# Fitting a helical minibinder to LYR motif-containing protein 2

This site on LYR motif-containing protein 2, from bdelloid rotifers, posed a problem of mixed chemistry. Nonpolar side chains such as M38, W41 and L72 lay among charged groups, a histidine and loop backbone, so a binder had to cover greasy surface without stranding polar atoms away from water. All structures and binding outcomes here were in silico predictions, with nothing measured at the bench.

Target sequence: MNQLSLKHFIVRSQVVALYRDIMRTLLKIDDQDYRKEMREWARTEFNRCRKLTDLGEIRTQVALGRRHLNELKLTMQMAS

Starting binder, 80 residues: MFFSLEIIIAKIALKLAKQFLKNSPGKDNDDEKKELEKLIDELEKEVDKAAGKNDKKSMKKILKQMEGLLKKLAKLKKKK

The two are predicted to dock like this:
């Protein structure tokens, strides 16, 4: 695996991990209709992300999403 | 393109924050709870407005305000 392929693999793995964490976080929402709507939206955006080729933009958005999701998870962990 | 992921995370965070406040036993926090509920409602409207206009600058401000909201929610848990 060359260096470019490794960078793509690492970034794609981070996208998948973020997607899984989003889906896990959605399970905490009590409103079933809202939860289903958000799950479908997240799935659509993840699939769009798979088609993108701009590795820099993907890395930037994953980092931002990870930061915000981590802050949310810490707050909700403290709230439970 | 990835603007949608920021919107998704913001909407999840705001929904969970609202859910947390509704579930919080609240006599000691009644005024602060009402203030935070109002802030959540305002942020939900700002997210929808930014999404409709594809306004990334406003979305960055919203995400910063959400960080403050989440810190206030964490403090409410400690008061319980």
């Amino acid at each position: 695996m060359n260096q470019l392929s490794l960078k793509h693999f690492i970034v794609r793995s981070q996208v998948v991990a973020l997607y899984r964490d989003i889906m896990r976080t959605l399970l905490k929402i009590d409103d079933q209709d809202y939860r289903k709507e958000m799950r479908e939206w997240a799935r659509t955006e993840f699939n769009r992300c798979r088609k993108l080729t701009d590795l820099g933009e993907i890395r930037t958005q994953v980092a931002l999403g990870r930061r915000h999701l981590n802050e949310l998870k810490l707050t909700m962990q403290m709230a439970s | 393109m990835f603007f949608s992921l920021e919107i998704i995370i913001a909407k999840i965070a705001l929904k969970l924050a609202k859910q947390f406040l509704k579930n919080s036993p609240g006599k000691d926090n009644d005024d602060e709870k009402k203030e935070l509920e109002k802030l959540i409602d305002e942020l939900e409207k700002e997210v929808d407005k930014a999404a409709g206009k594809n306004d990334k600058k406003s979305m960055k401000k919203i995400l910063k305000q959400m960080e403050g909201l989440l810190k206030k929610l964490a403090k409410l848990k400690k008061k319980k």

Each round edited the template, meaning the best design up to that point. Edited positions always belong to the binder.

## The N-terminal half of helix 1

Round 1 made F2N, replacing a phenylalanine that rested against the target's L52, E57 and Q61. Predicted binding was essentially unchanged, and the template stayed. The asparagine only grazed E57 and Q61, which suggested that the ring's packing contributed little in this design.

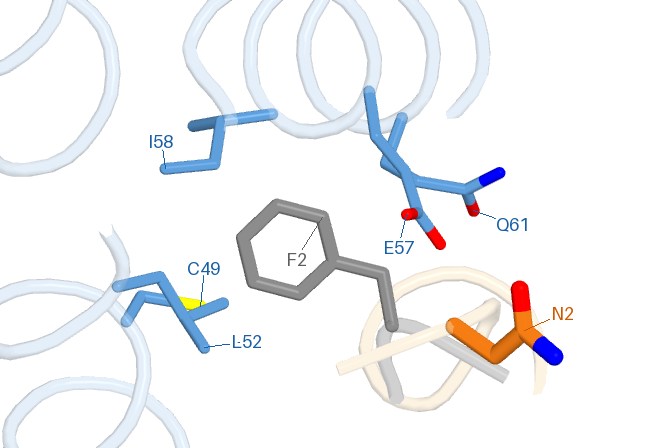
F2N near target C49, L52, E57, I58 and Q61, with the old side chain in gray, the new one in orange and target residues in blue. In every panel, a dashed line is a polar contact in that particular model; only those that persist from model to model count as bonds in the text.

Round 2 combined I7L, A13K and K78R. I7 had packed against target W41 and A13 against target L72, while K78 had no consistent partner. The set was expected neither to help nor to hurt, and it was left behind. L7 kept W41, K13 kept L72 and added a salt bridge to target E71, and R78 brushed target M78. Binder L70, however, lost L72. That loss may have offset the new ion pair, although exposed salt bridges often gain little because water already solvates both charges.

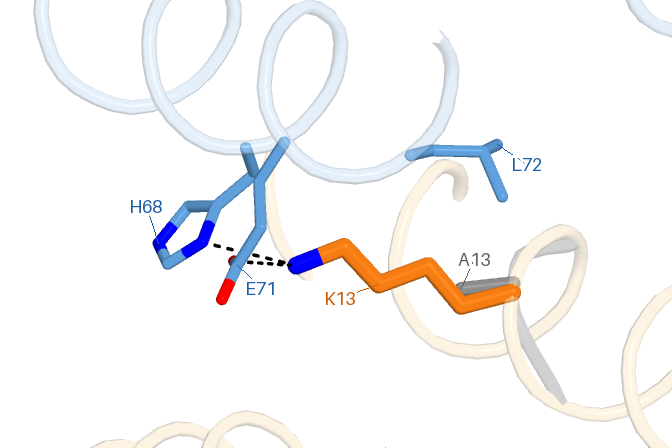
A13K beside target H68, E71 and L72.

In round 3, F2I revisited the ring lying on target L52, E57 and Q61. This variant was predicted to bind about as tightly as the template, which was retained. I2 gave up that packing and made a backbone hydrogen bond to Q61. With both asparagine and isoleucine tolerated, the position looked permissive at this stage.

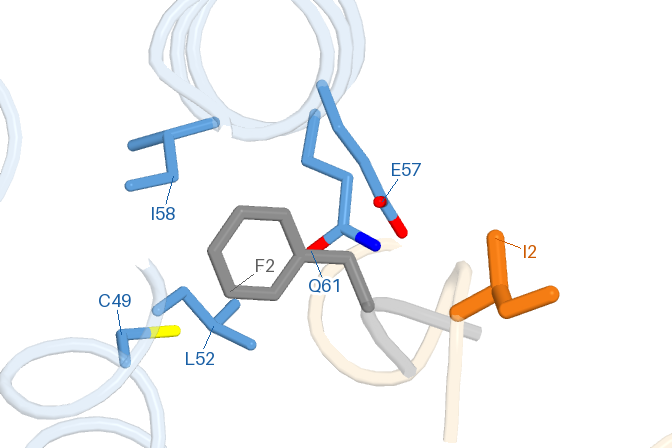
F2I among target C49, L52, E57, I58 and Q61.

## The target's K28–D30 stretch and C-terminus

Round 4 tried L16Q, at a leucine packed against target K28 and I29. The edit was predicted to diminish binding sharply and was dropped. No reliable bound structure emerged, so there were no new contacts to inspect. Leucine probably suited the nonpolar surface of I29 and the hydrocarbon stem of K28, where a glutamine amide would have shed water for little return.

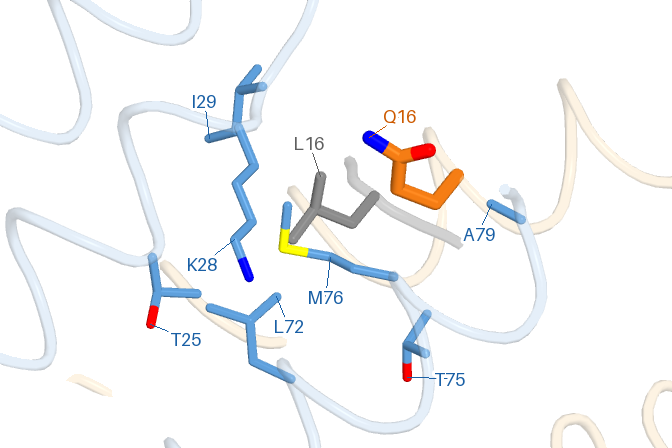
L16Q surrounded by target T25, K28, I29, L72, T75, M76 and A79.

Round 5 brought Q19L. The glutamine had hydrogen-bonded to the backbone of target K28 and D30, and also leaned on D30. The variant was predicted to bind far more weakly, so Q19 remained. The complex could not be modelled with confidence, but leucine's side chain can neither donate nor accept a hydrogen bond, and unsatisfied target backbone was a plausible cost.

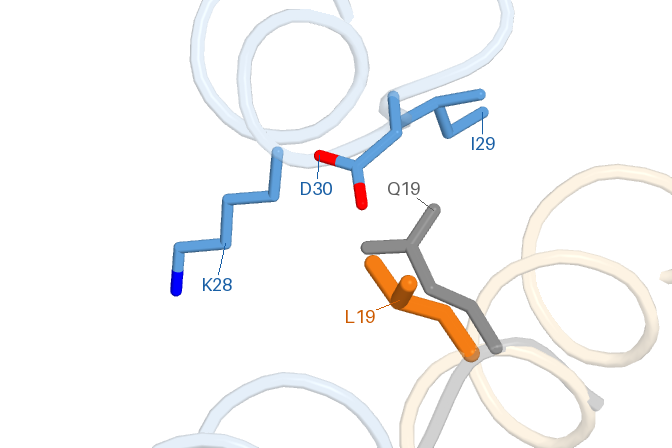
Q19L next to target K28, I29 and D30.

In round 6, K77A shortened a helix 3 lysine that touched target A79 and S80 and hydrogen-bonded to the S80 backbone. Expected affinity hardly moved, and the template was unchanged. Alanine kept only the A79 contact. A bond between a flexible lysine and a chain terminus was apparently dispensable.

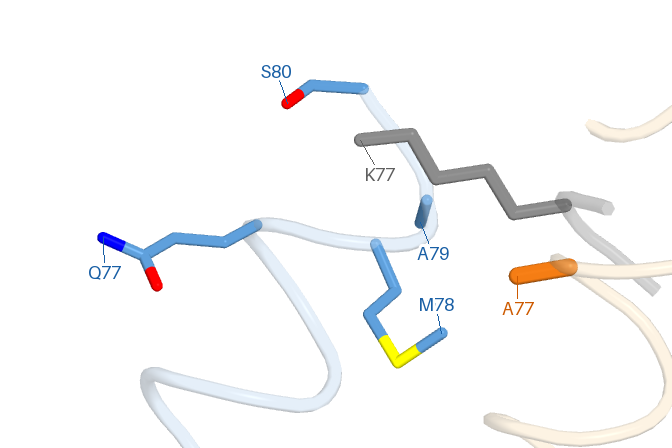
K77A alongside target Q77, M78, A79 and S80.

Round 7 tested Q19K, again replacing the amide bonded to the backbone of target K28 and D30. It was expected to reduce affinity severely and was discarded. Here too the binder found no convincing placement. Lysine can donate hydrogen bonds and might have seemed a match for the nearby aspartates, so polarity alone appeared insufficient. Glutamine's reach and its ability both to donate and to accept probably mattered.

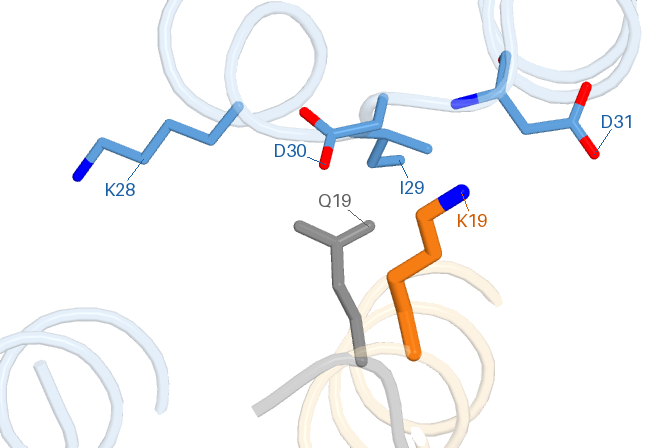
Q19K near target K28, I29, D30 and D31.

## Around W41 and E45, and behind the interface

Round 8 joined L5I, A51K and K77A. Neither L5 nor A51 had a stable target contact, while K77 engaged target A79 and S80. Together the edits were predicted to boost binding, and all three entered the template. I5 lightly touched target L18 and I22, K51 reached from helix 2 to pack on target W41, and A77 retained A79. Lysine's long stem can lie well against an indole ring. Since K77A alone had been neutral, the gain probably involved L5I, A51K or both, but their shares could not be separated.

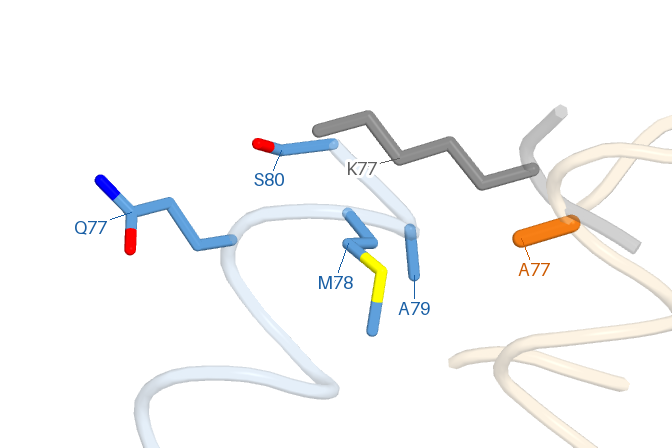
K77A with target Q77, M78, A79 and S80.

Round 9 made S4N, at a serine that now both packed on and hydrogen-bonded to target E45. No real change in affinity was predicted, and serine stayed. Asparagine preserved the E45 interactions and also touched target W41, while binder M1 picked up target L52. Either small polar residue seemed able to serve the carboxylate, and the extra contacts brought no evident benefit.

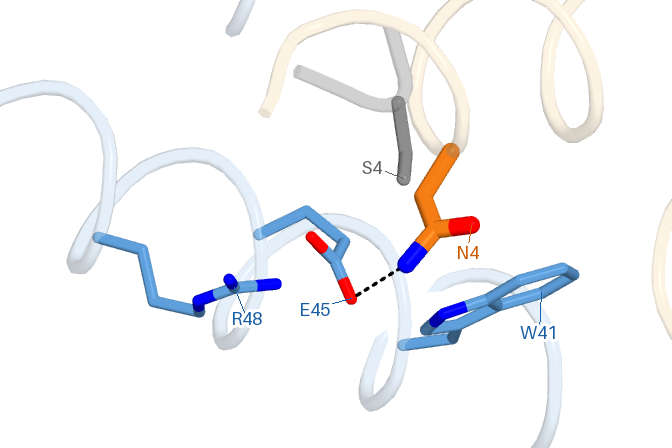
S4N beside target W41, E45 and R48.

The edit in round 10 was I62A, at a helix 3 residue with no regular target partner. It was expected to enhance affinity and was carried forward. A62 had no partner either, but contacts shifted elsewhere. Binder I12, M66 and L73 gained packing on target L72, H68 and T75, respectively, while binder K11 lost target M38 and binder L70 lost T75. A close approach between binder E67 and target E71, both negative, also disappeared. Removing bulk may have let the helices settle differently and eased that repulsion.

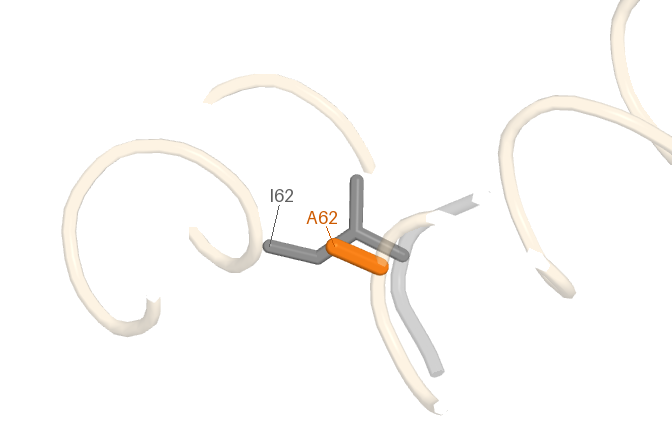
I62A, with no target residue near enough to be drawn.

## Both ends of helix 1

Round 11 combined Q19W, F20R and A74R. Q19 had held the backbone of target K28 and D30, F20 had packed on target A79, and A74 on target T75. The trio was predicted to diminish binding drastically and was not kept. With no trustworthy structure, blame could not be assigned. Losing Q19 was a natural suspect after rounds 5 and 7, but placing two long, charged arginines at packing positions could also have contributed.

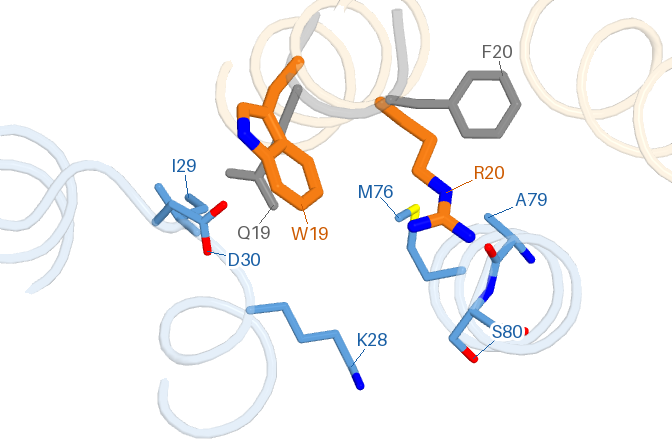
Q19W and F20R near target K28, I29, D30, M76, A79 and S80.

Round 12 introduced E6L, I8E and K78A. E6 had packed on target L64 and hydrogen-bonded to target H68 and the G65 backbone. I8 had nestled among target M38, W41, A42 and E45, and K78 had touched target M78. These edits were expected to hurt badly, and the template stood. No dependable binding mode was found. I8E would have put a carboxylate in a largely nonpolar pocket beside another glutamate, while E6L removed hydrogen-bonding capacity. Either could have been responsible, and none of the three was tested alone.

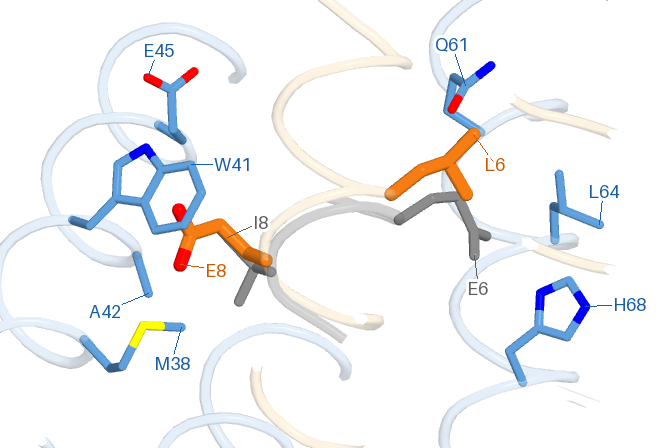
I8E and E6L with target M38, W41, A42, E45, Q61, L64 and H68.

## Helix 3 along H68 and L72

In round 13, L63I changed the branching of a residue that only skimmed target L64 and H68. The variant was predicted to bind more tightly and became the template. I63 itself merely brushed H68, so its own contacts did not explain the gain. On helix 1, binder K11 gained a backbone hydrogen bond to target Y34 and packing on target M38, and binder Q19 added target I29. The altered shape may have adjusted how the binder presented that helix.

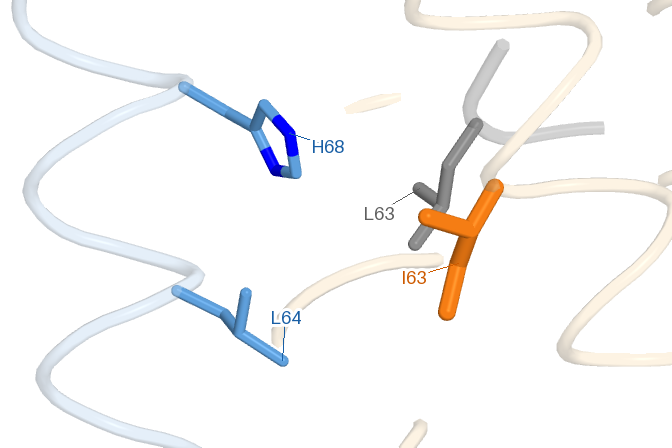
L63I next to target L64 and H68.

Round 14 tried L70W, enlarging a leucine packed on target H68 and L72. A large drop in affinity was predicted, and leucine was retained. The tryptophan lay on target L72 and T75 instead. A few contacts appeared elsewhere, including binder I9 with target I22, but the K11 bond to target Y34, I12 packing on L72 and Q19 packing on target I29 all vanished. The indole was probably too bulky to fit without unseating helix 1.

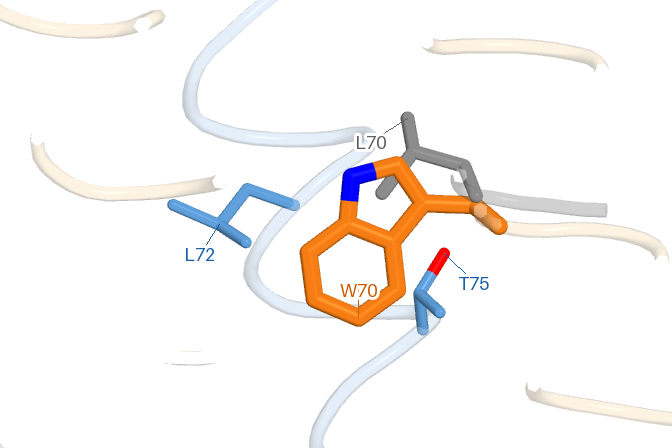
L70W against target L72 and T75.

## The N-terminal turns and neighbouring helices

Round 15 made M1E, A13S and L73D. M1 had barely reached target R48, A13 had packed on target L72, and L73 had covered target T75 and M76. The combination was expected to reduce affinity greatly and was set aside. E1 grazed target E57 and S13 kept L72, but D73 had no lasting contact. Binder I9 gained packing, while binder E6 lost its bond to target G65 and binder I12 lost L72. Trading leucine for a short, charged aspartate over nonpolar surface seemed the likeliest cause, though it was not isolated.

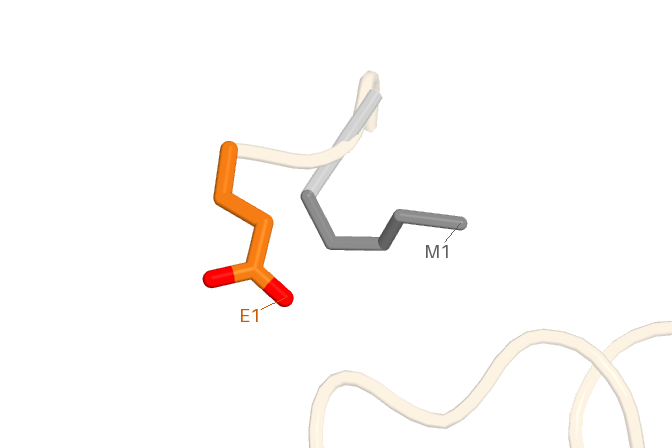
M1E, with no target residue close enough to appear.

Round 16 grouped F2M, F3N and E67Y. By now F2 spanned target C49, L52, E57, I58 and Q61. F3 packed on Q61, and E67 both touched and hydrogen-bonded to target H68. This design was predicted to bind much more weakly and was not adopted. M2 retained only C49 and Q61, and N3 scarcely met Q61. Y67 hydrogen-bonded to H68 and its backbone and reached target E71, yet the binder's E6 and K11 bonds to target G65 and Y34 were lost. Removing both phenylalanines may have loosened this end, but F2 had tolerated replacement in the starting design, so F3N or E67Y could equally have been at fault.

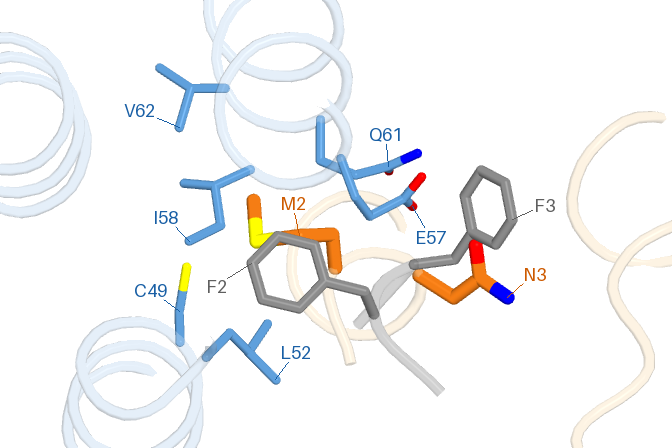
F2M and F3N near target C49, L52, E57, I58, Q61 and V62.

In round 17, I7E replaced an isoleucine lying on target W41. The edit was expected to hurt, and I7 stayed. Glutamate still touched W41, but a carboxylate is a poor partner for an electron-rich indole face, which fit the apparent tolerance of leucine in round 2. The same E6 and K11 bonds were lost, along with binder I12's contact to target L72. Such losses recurred across different edits and may have reflected a general shift in seating.

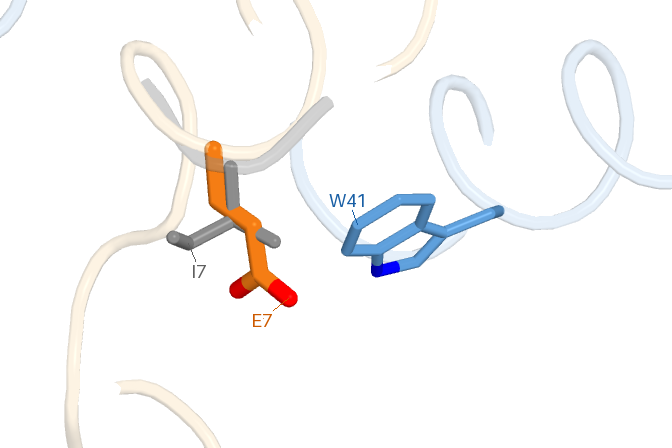
I7E beside target W41.

Round 18 tested K53T, at a helix 2 lysine without a steady target partner. Predicted binding stayed level, so the template was kept. Threonine made no regular contact either, as suited a position outside the interface.

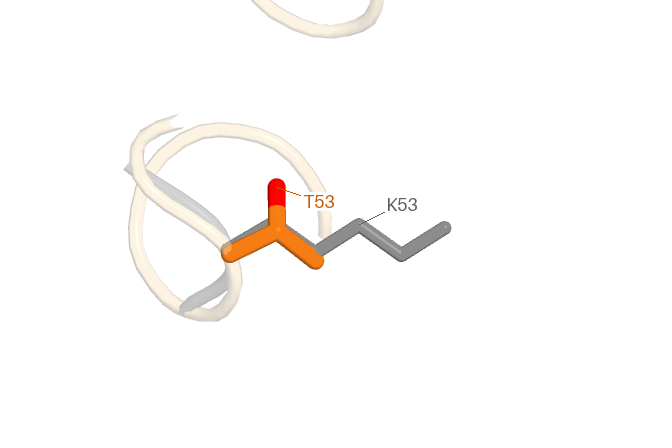
K53T, with no target residue within drawing range.

## The whole interface

The best design was the template from round 13, carrying L5I, A51K, I62A, L63I and K77A. It was predicted to bind far more tightly than the starting binder, with a confidently modelled interface.

Final sequence: MFFSIEIIIAKIALKLAKQFLKNSPGKDNDDEKKELEKLIDELEKEVDKAKGKNDKKSMKKAIKQMEGLLKKLAKLAKKK

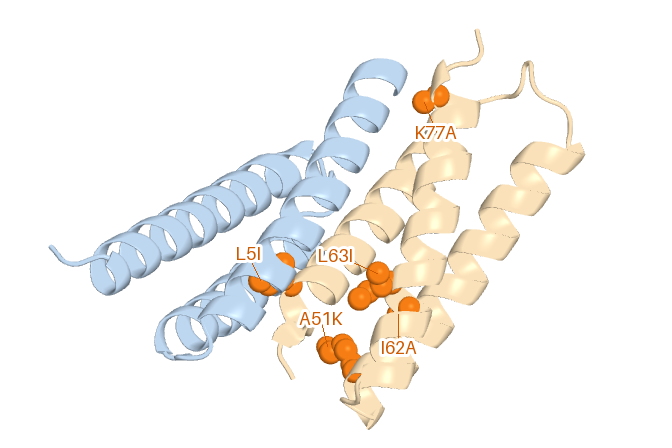
The final complex, with the target in pale blue, the binder in pale orange and side chains that differ from the start as orange spheres.

The predictions favored a mostly nonpolar face on binder helix 1, with I7 on target W41, I8 in the neighbouring pocket, I12 on target L26 and L72, and L16 against target K28 and I29. Precisely placed polar groups accompanied it. Single edits pointed most clearly to L16 and to the binder's Q19 amide at the target's K28–D30 backbone. Binder S4 or N4 served target E45, while E6 bonded to target H68 and K15 paired with target D31, though those two were never tested singly.

On helix 3, the predictions favored leucine at 70, probably a nonpolar residue at 73, and alanine at 62 and isoleucine at 63, which seemed to act indirectly. Binder positions 53 and 77 looked forgiving. The changes to avoid, by these predictions, were replacing Q19, making position 16 polar, crowding position 70 with a large ring, and putting acidic side chains on the target's nonpolar patches.